Client: What surface does this minibinder cover on its target, the actinomycete RNA polymerase subunit sigma-24?
Target: MELRESVEALWRIEAPQLIATLARRIGDLDIAEDLASEAFVAAPEQWPAEGIPARSGAWLTSTAWHKAIDRARREETARKKAPLLLAGRDGQLPDVTAEALTPIPDDLLTMVFTTCHPVLSPESRVALTLRLFGGLTTEEIARAFLCPSATIGQRISRAKRTLAEARVPVEAPSAGELPERLRAVLEWRTRVGGAAGAVGG
Starting binder: MEEIIKIISKAISSLKFLIERAEKFAEKVEKSNLSGDEKEKIMKKVSELKDELINLFLKPLIKRREELIKEKK

Predicted structure:
């Protein structure tokens, strides 16, 4: 009740940021979306009697990252390696919040620039952006735009494929992290090319 | 009908949040150590994004919501 309402309010504010941060690190939009949802489900189960943490965004990010590591271990049994573990750090998350909050553009805007990239049709931009950052399901987007749900799903799937094929780079400036980000992009493209774990549309 | 109005209102709120984030980012760029050339390039991209969020996303959804409210009456 009280906690659930607080978590729901945080979802509107924090989920787009969380998804953007995860997607940049993981290189998979579907997995990032799933992990964000899992972290928000975990919040009412794991927050102590103290209620919402003072830094709920950091808590959610850390929680989602731990779930990403757990998922990568399971998928490594089915795949070779989890790309995000190239630094050899298990269970430890770098201070992602500090990196995302430098005076350069944050992960949220970086991903919105990506999902609104001119390579996409206007319909694809709308569908993908609302899916990732509007907090809406495919069905909800379909109802908002008076389109069949399958049409919205096809637009989202096509948008993701188009971005991958065009090798759209991250638009936001990246200070001194470019070499590490190039490594991550190479791993992301390898994972996108492998269809074994793709469940989304 | 009321469910769809609520869904559209949720989408409108999310878009306004993104527009506000874009505006706050623009403020950070102005205060940053970036060169004037870099500031101009980024500000142009931010302005273009903001205009798109308003015209391609927000305005059509607001219009859709208004139409749905009138149909209910």
């Amino acid at each position: 009740m009280e906690l659930r309402e607080s978590v729901e309010a945080l979802w509107r504010i924090e989920a787009p940021q969380l998804i953007a941060t995860l997607a940049r690190r993981i290189g998979d939009l579907d997995i990032a979306e799933d992990l964000a949802s899992e972290a928000f489900v975990a919040a009412p189960e794991q927050w102590p009697a103290e209620g919402i943490p003072a830094r709920s965004g950091a808590w959610l990010t850390s929680t989602a990252w731990h779930k990403a590591i757990d998922r990568a271990r399971r998928e490594e049994t089915a795949r070779k390696k989890a790309p995000l573990l190239l630094a050899g750090r298990d269970g430890q998350l770098p201070d992602v919040t500090a990196e995302a909050l430098t005076p350069i553009p944050d992960d949220l805007l970086t991903m919105v620039f990506t999902t609104c990239h001119p390579v996409l049709s206007p319909e694809s931009r709308v569908a993908l952006t609302l899916r990732l950052f509007g907090g809406l399901t495919t069905e909800e987007i379909a109802r908002a735009f008076l389109c069949p749900s399958a049409t919205i799903g096809q637009r989202i799937s096509r948008a993701k494929r188009t971005l991958a094929e065009a090798r759209v780079p991250v638009e936001a400036p990246s200070a001194g992290e470019l070499p590490e980000r190039l490594r991550a992009v190479l791993e992301w493209r390898t994972r996108v090319g492998g269809a074994a774990g793709a469940v989304g549309g | 009908m009321e469910e769809i109005i609520k869904i559209i209102s949720k989408a409108i709120s999310s878009l306004k949040f993104l527009i506000e984030r874009a505006e706050k980012f623009a403020e950070k760029v102005e205060k940053s150590n970036l060169s004037g050339d870099e500031k101009e390039k980024i500000m142009k991209k931010v302005s273009e994004l903001k205009d798109e969020l308003i015209n391609l996303f927000l305005k059509p959804l607001i219009k859709r919501r208004e139409e749905l409210i009138k149909e209910k009456k």

Consultant: The binder's two helices cover a largely hydrophobic patch, including target L108, V112, F113, L130 and F145, bordered by charged D106, R125 and R143. Every structure and binding effect here is computed, with no experiment behind it.

Client: Following R64→M, how does binding compare with the starting design?

Consultant: It is predicted to be far worse. Binder R64, on helix 2, lies against target L146, and with methionine no reliable pose emerges. A greasy chain alone seems insufficient here.

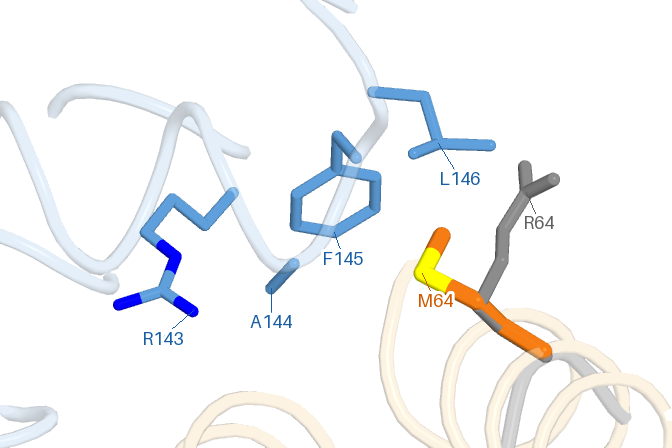
R64→M overlaid near target R143, A144, F145 and L146, with the old side chain gray, the new orange and the target blue. Only one of the repeated predictions is pictured each time, with dashes for its possible hydrogen bonds; the discussion ignores those that don't recur across predictions.

Client: Is I8→V/F25→H affinity-enhancing, reducing or neutral?

Consultant: Strongly affinity-reducing in the prediction, with an uncertain pose. On helix 1, I8 touches target A144 and F25 touches target L109. Both swaps sacrifice hydrophobic surface, so either could be responsible.

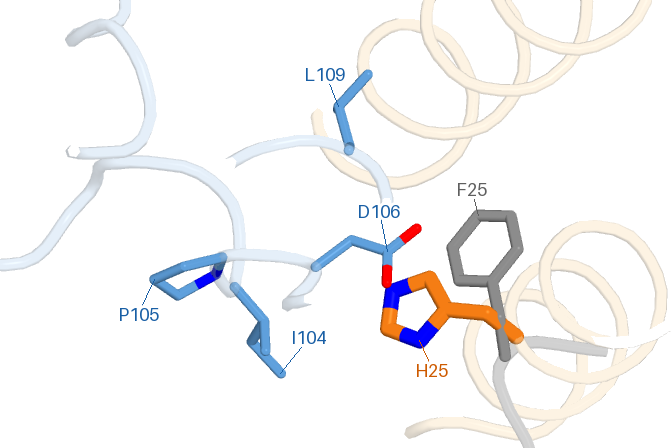
F25→H beside target I104, P105, D106 and L109.

Client: Does E52→L/L56→M compromise recognition?

Consultant: Yes, severely, the model suggests, and no pose is dependable. Leucine cannot keep E52's salt bridge to target R125, while methionine alters the side chain facing target P122 and V126. Their effects cannot be separated.

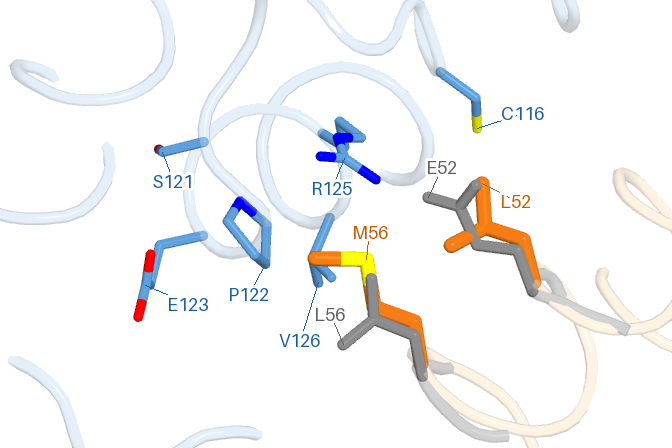
E52→L/L56→M overlaid near target C116, P122, R125 and V126.

Client: Is the interaction likely to be reinforced by L61→V?

Consultant: No, it is predicted to be badly undermined, leaving the placement unclear. Binder L61 meets target F145, and shorter valine may fail to reach that ring.

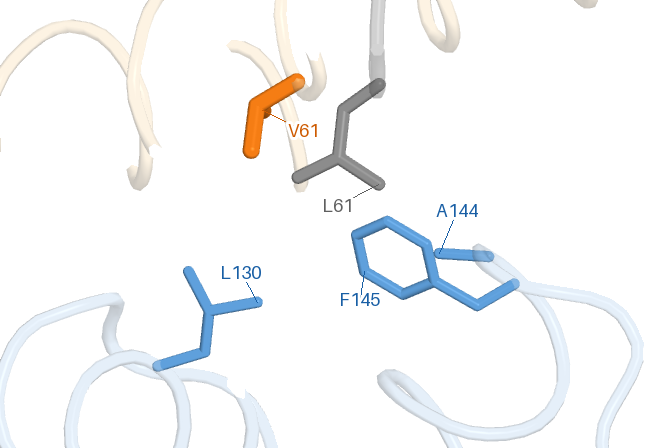
L61→V with target L130, A144 and F145.

Client: How does F57→Q compare in affinity?

Consultant: It is predicted to outperform the starting design and becomes the parent sequence. Glutamine keeps phenylalanine's contacts with target V126 and T129 but gives up C116, R125 and L130. Meanwhile binder F25, V29 and S32 gain target P103. Perhaps removing the bulky ring lets the helices settle better.

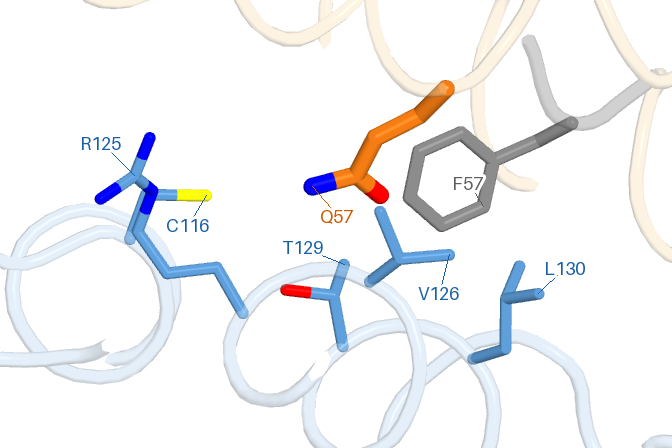
F57→Q among target C116, R125, V126, T129 and L130.

Client: Would A22→L tighten or loosen the grip?

Consultant: Loosen it greatly, by prediction. Alanine only grazes target L109, whereas leucine presses against it. The binder shifts and its F25 loses target P103, I104 and P105, suggesting there is little spare room.

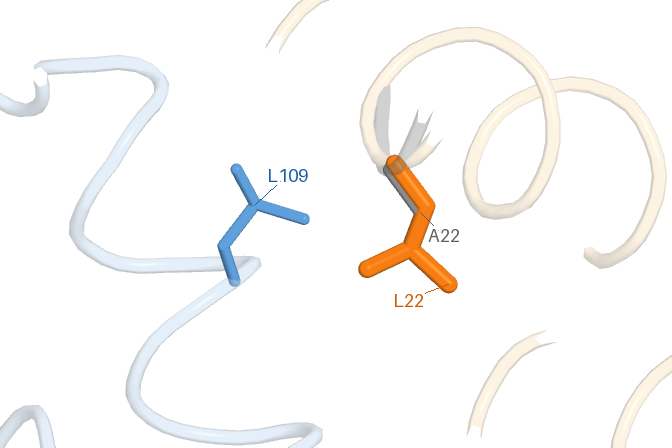
A22→L beside target L109, with the old binder overlaid on the new pose.

Client: Following L53→Y, how does binding compare with the parent sequence?

Consultant: Predicted binding is much worse, without a trustworthy pose. Binder L53 just brushes target V112 and C116; tyrosine may be too large for the gap.

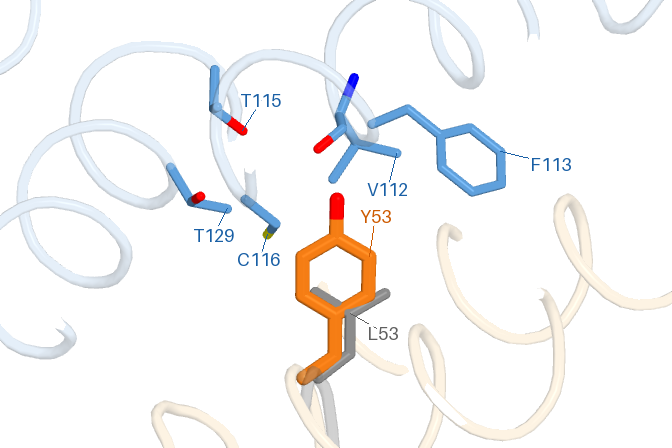
L53→Y overlaid near target V112, F113, T115, C116 and T129.

Client: How would you categorise S14→M/L53→N?

Consultant: As sharply affinity-reducing in the model, with the pose unresolved. Methionine removes S14's hydroxyl, and presumably its hydrogen bond to the backbone of target F133. Asparagine puts a polar group near target V112. Either could hurt.

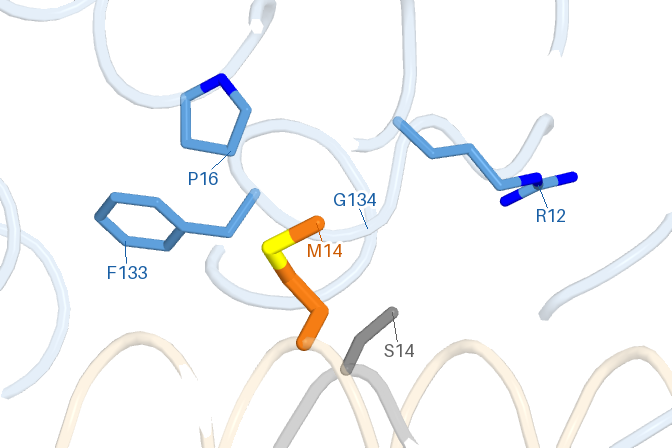
S14→M near target R12, P16, F133 and G134.

Client: Does S32→R/L49→M compromise recognition?

Consultant: Yes, heavily, as predicted, and the placement is uncertain. Binder S32, in the connecting loop, touches target P103, while L49 nestles against target V112, F113 and C116. Either longer replacement might disturb the fit.

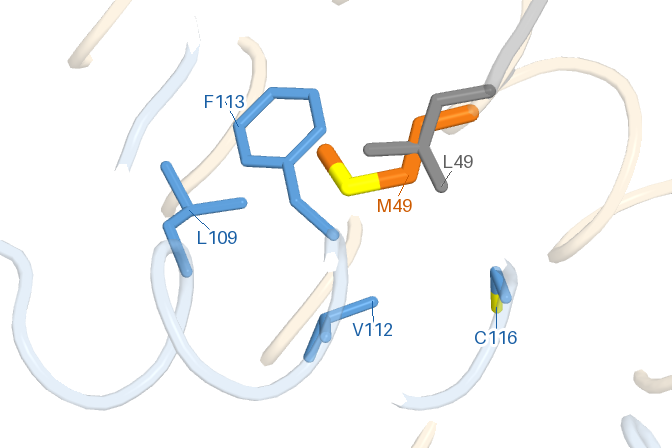
L49→M facing target L109, V112, F113 and C116.

Client: Is F25→V likely to reinforce the interaction?

Consultant: No, expect it to be greatly undermined. Valine retains target P105 and L109 but loses P103 and I104. Binder S32 also leaves P103, and gains elsewhere do not compensate. The broad ring appears to secure this target loop.

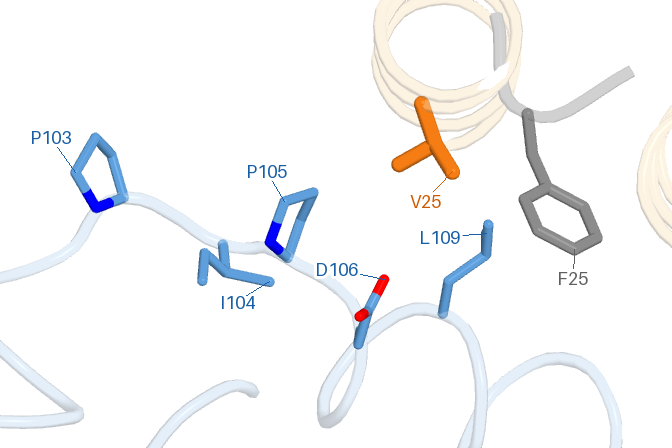
F25→V against target P103, I104, P105, D106 and L109.

Client: How does I42→L compare in affinity?

Consultant: It closely matches the parent sequence in predicted affinity and is not kept. Leucine preserves the contact with target S174 and adds P173, and binder F17 gains target L108. This site seems to accept either shape.

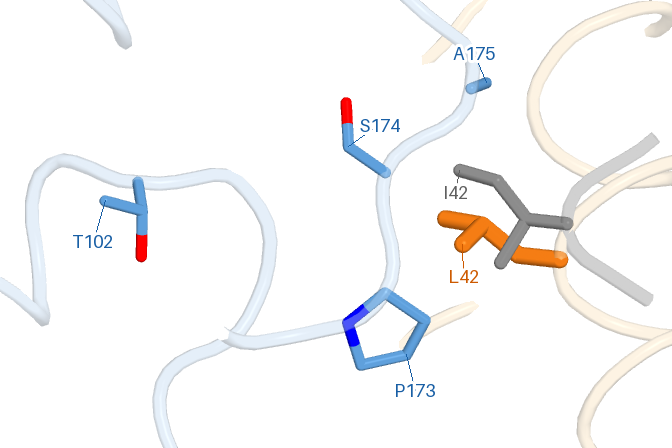
I42→L near target T102, P173, S174 and A175.

Client: Would K28→Y/E38→M tighten or loosen the grip?

Consultant: The prediction is a much looser grip. Residue 28 trades a glancing touch on target P103 for L182, and residue 38 loses target A175. The binder moves, taking F25, V29 and S32 off P103; which swap drives that is unclear.

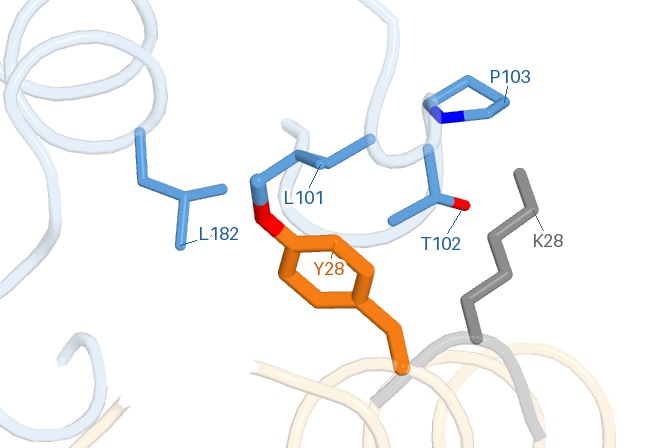
K28→Y with target L101, T102, P103 and L182.

Client: Following K45→Y, how does binding compare?

Consultant: It is predicted to be worse. Lysine touches target P173 and hydrogen-bonds to the S174 backbone. Tyrosine instead meets target F113 and L186 and hydrogen-bonds to T190. The binder shifts, pulling its F25 from P103, I104 and P105, which may outweigh those gains.

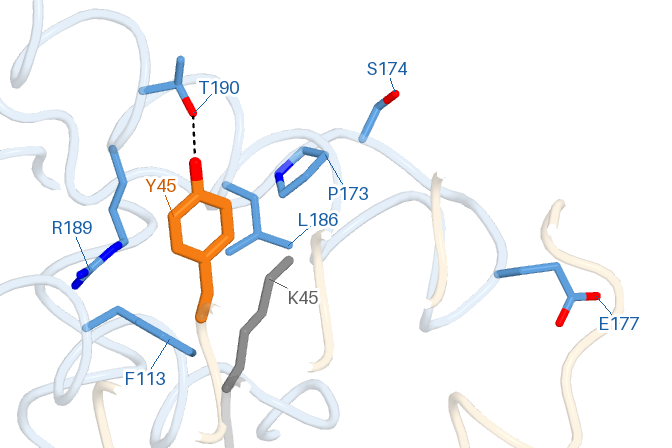
K45→Y among target F113, P173, S174, L186 and T190.

Client: Which category does K10→R fall into?

Consultant: Affinity-enhancing, by prediction, and it joins the parent sequence. Both side chains sit near the like charge of target R12, so the contacts do not explain the gain.

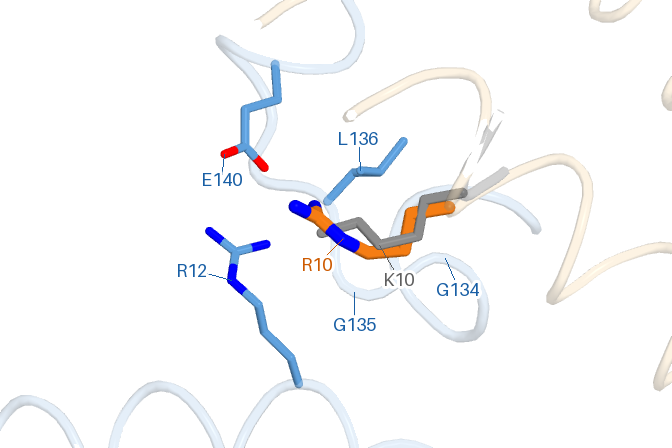
K10→R near target R12, G134, L136 and E140.

Client: Does M1→S/A11→G compromise recognition?

Consultant: No, predicted recognition improves, and both swaps are carried forward. Residue 1 makes no lasting target contact either way, and residue 11 still skims target L130 and L136. Binder R10 gains L136 and F17 gains L108. Glycine might permit a closer approach, but this round cannot credit either swap alone.

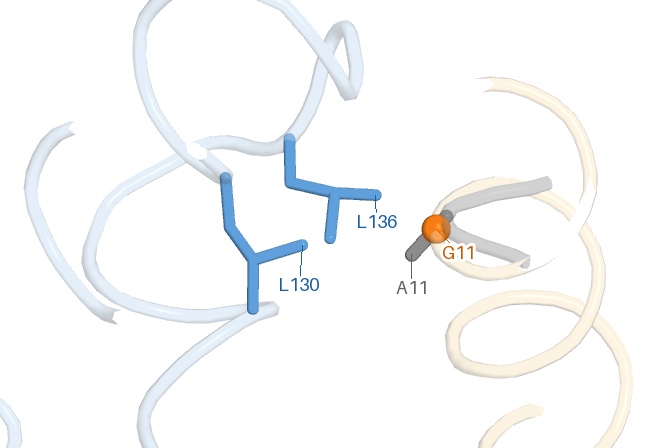
A11→G beside target L130 and L136.

Client: Is R10→E likely to reinforce the interaction?

Consultant: No, the model has it severely undermined. Glutamate forms a salt bridge with target R12, but forfeits arginine's bridge to E140 and contact with L136. Binder F25 also loses target I104. Pairing with E140 apparently matters more than relieving repulsion from R12.

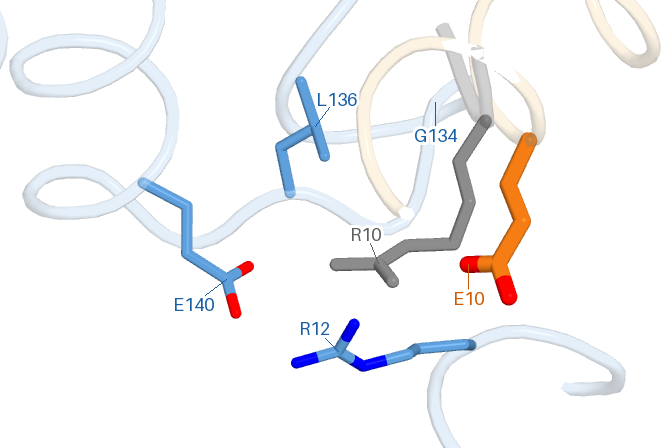
R10→E among target R12, G134, L136 and E140.

Client: How does E52→K compare in affinity?

Consultant: It falls far short in predicted affinity, with no credible pose. Binder E52 rests on target C116 and pairs with R125, which lysine would probably repel. The earlier round containing E52→L also removed this acid.

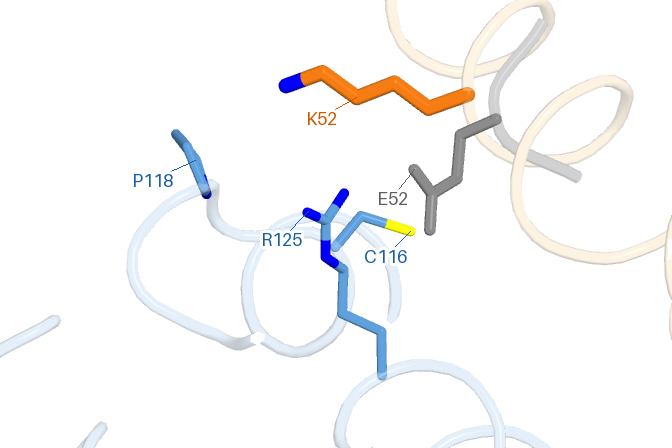
E52→K near target C116, P118 and R125.

Client: Which design comes out best?

Consultant: The one carrying M1→S/K10→R/A11→G/F57→Q. It is predicted to bind far better than the start, with a confidently modelled interface.
Final binder: SEEIIKIISRGISSLKFLIERAEKFAEKVEKSNLSGDEKEKIMKKVSELKDELINLQLKPLIKRREELIKEKK

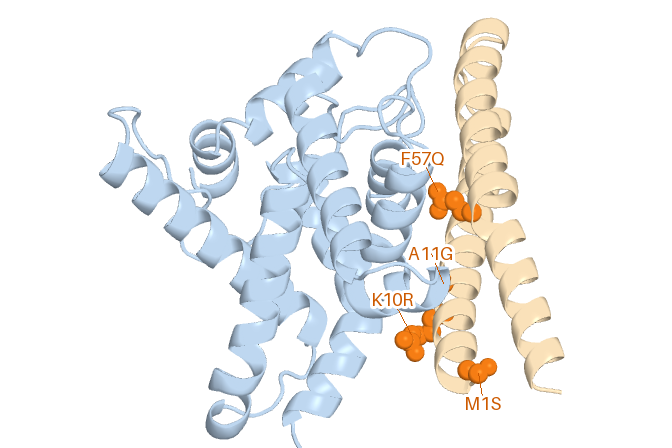
The final complex, target pale blue and binder pale orange, with changed side chains as orange spheres.

Client: What does this target want from a binder?

Consultant: The predictions favor hydrophobic contacts bordered by matched charges. On the binder, keep a broad ring at 25 against the target's P103–P105 loop and leucine at 61 against F145. L15, L18, L49 and L56 also cover the hydrophobic patch, though none is varied alone.

Around them, the models favor arginine at 10 near target E140, an acid at 52 for R125, lysine at 45 by S174 and arginine at 64 by L146. Binder E3 and R21 pair with target R143 and D106, and S14 bonds to the F133 backbone. Glutamine beats phenylalanine at 57, while 42 accepts isoleucine or leucine.

Avoid added bulk at 22 or 53, trimming 25 or 61, and charge reversal at 10 or 52. Be wary, too, of new contacts that pull the binder off the P103 loop.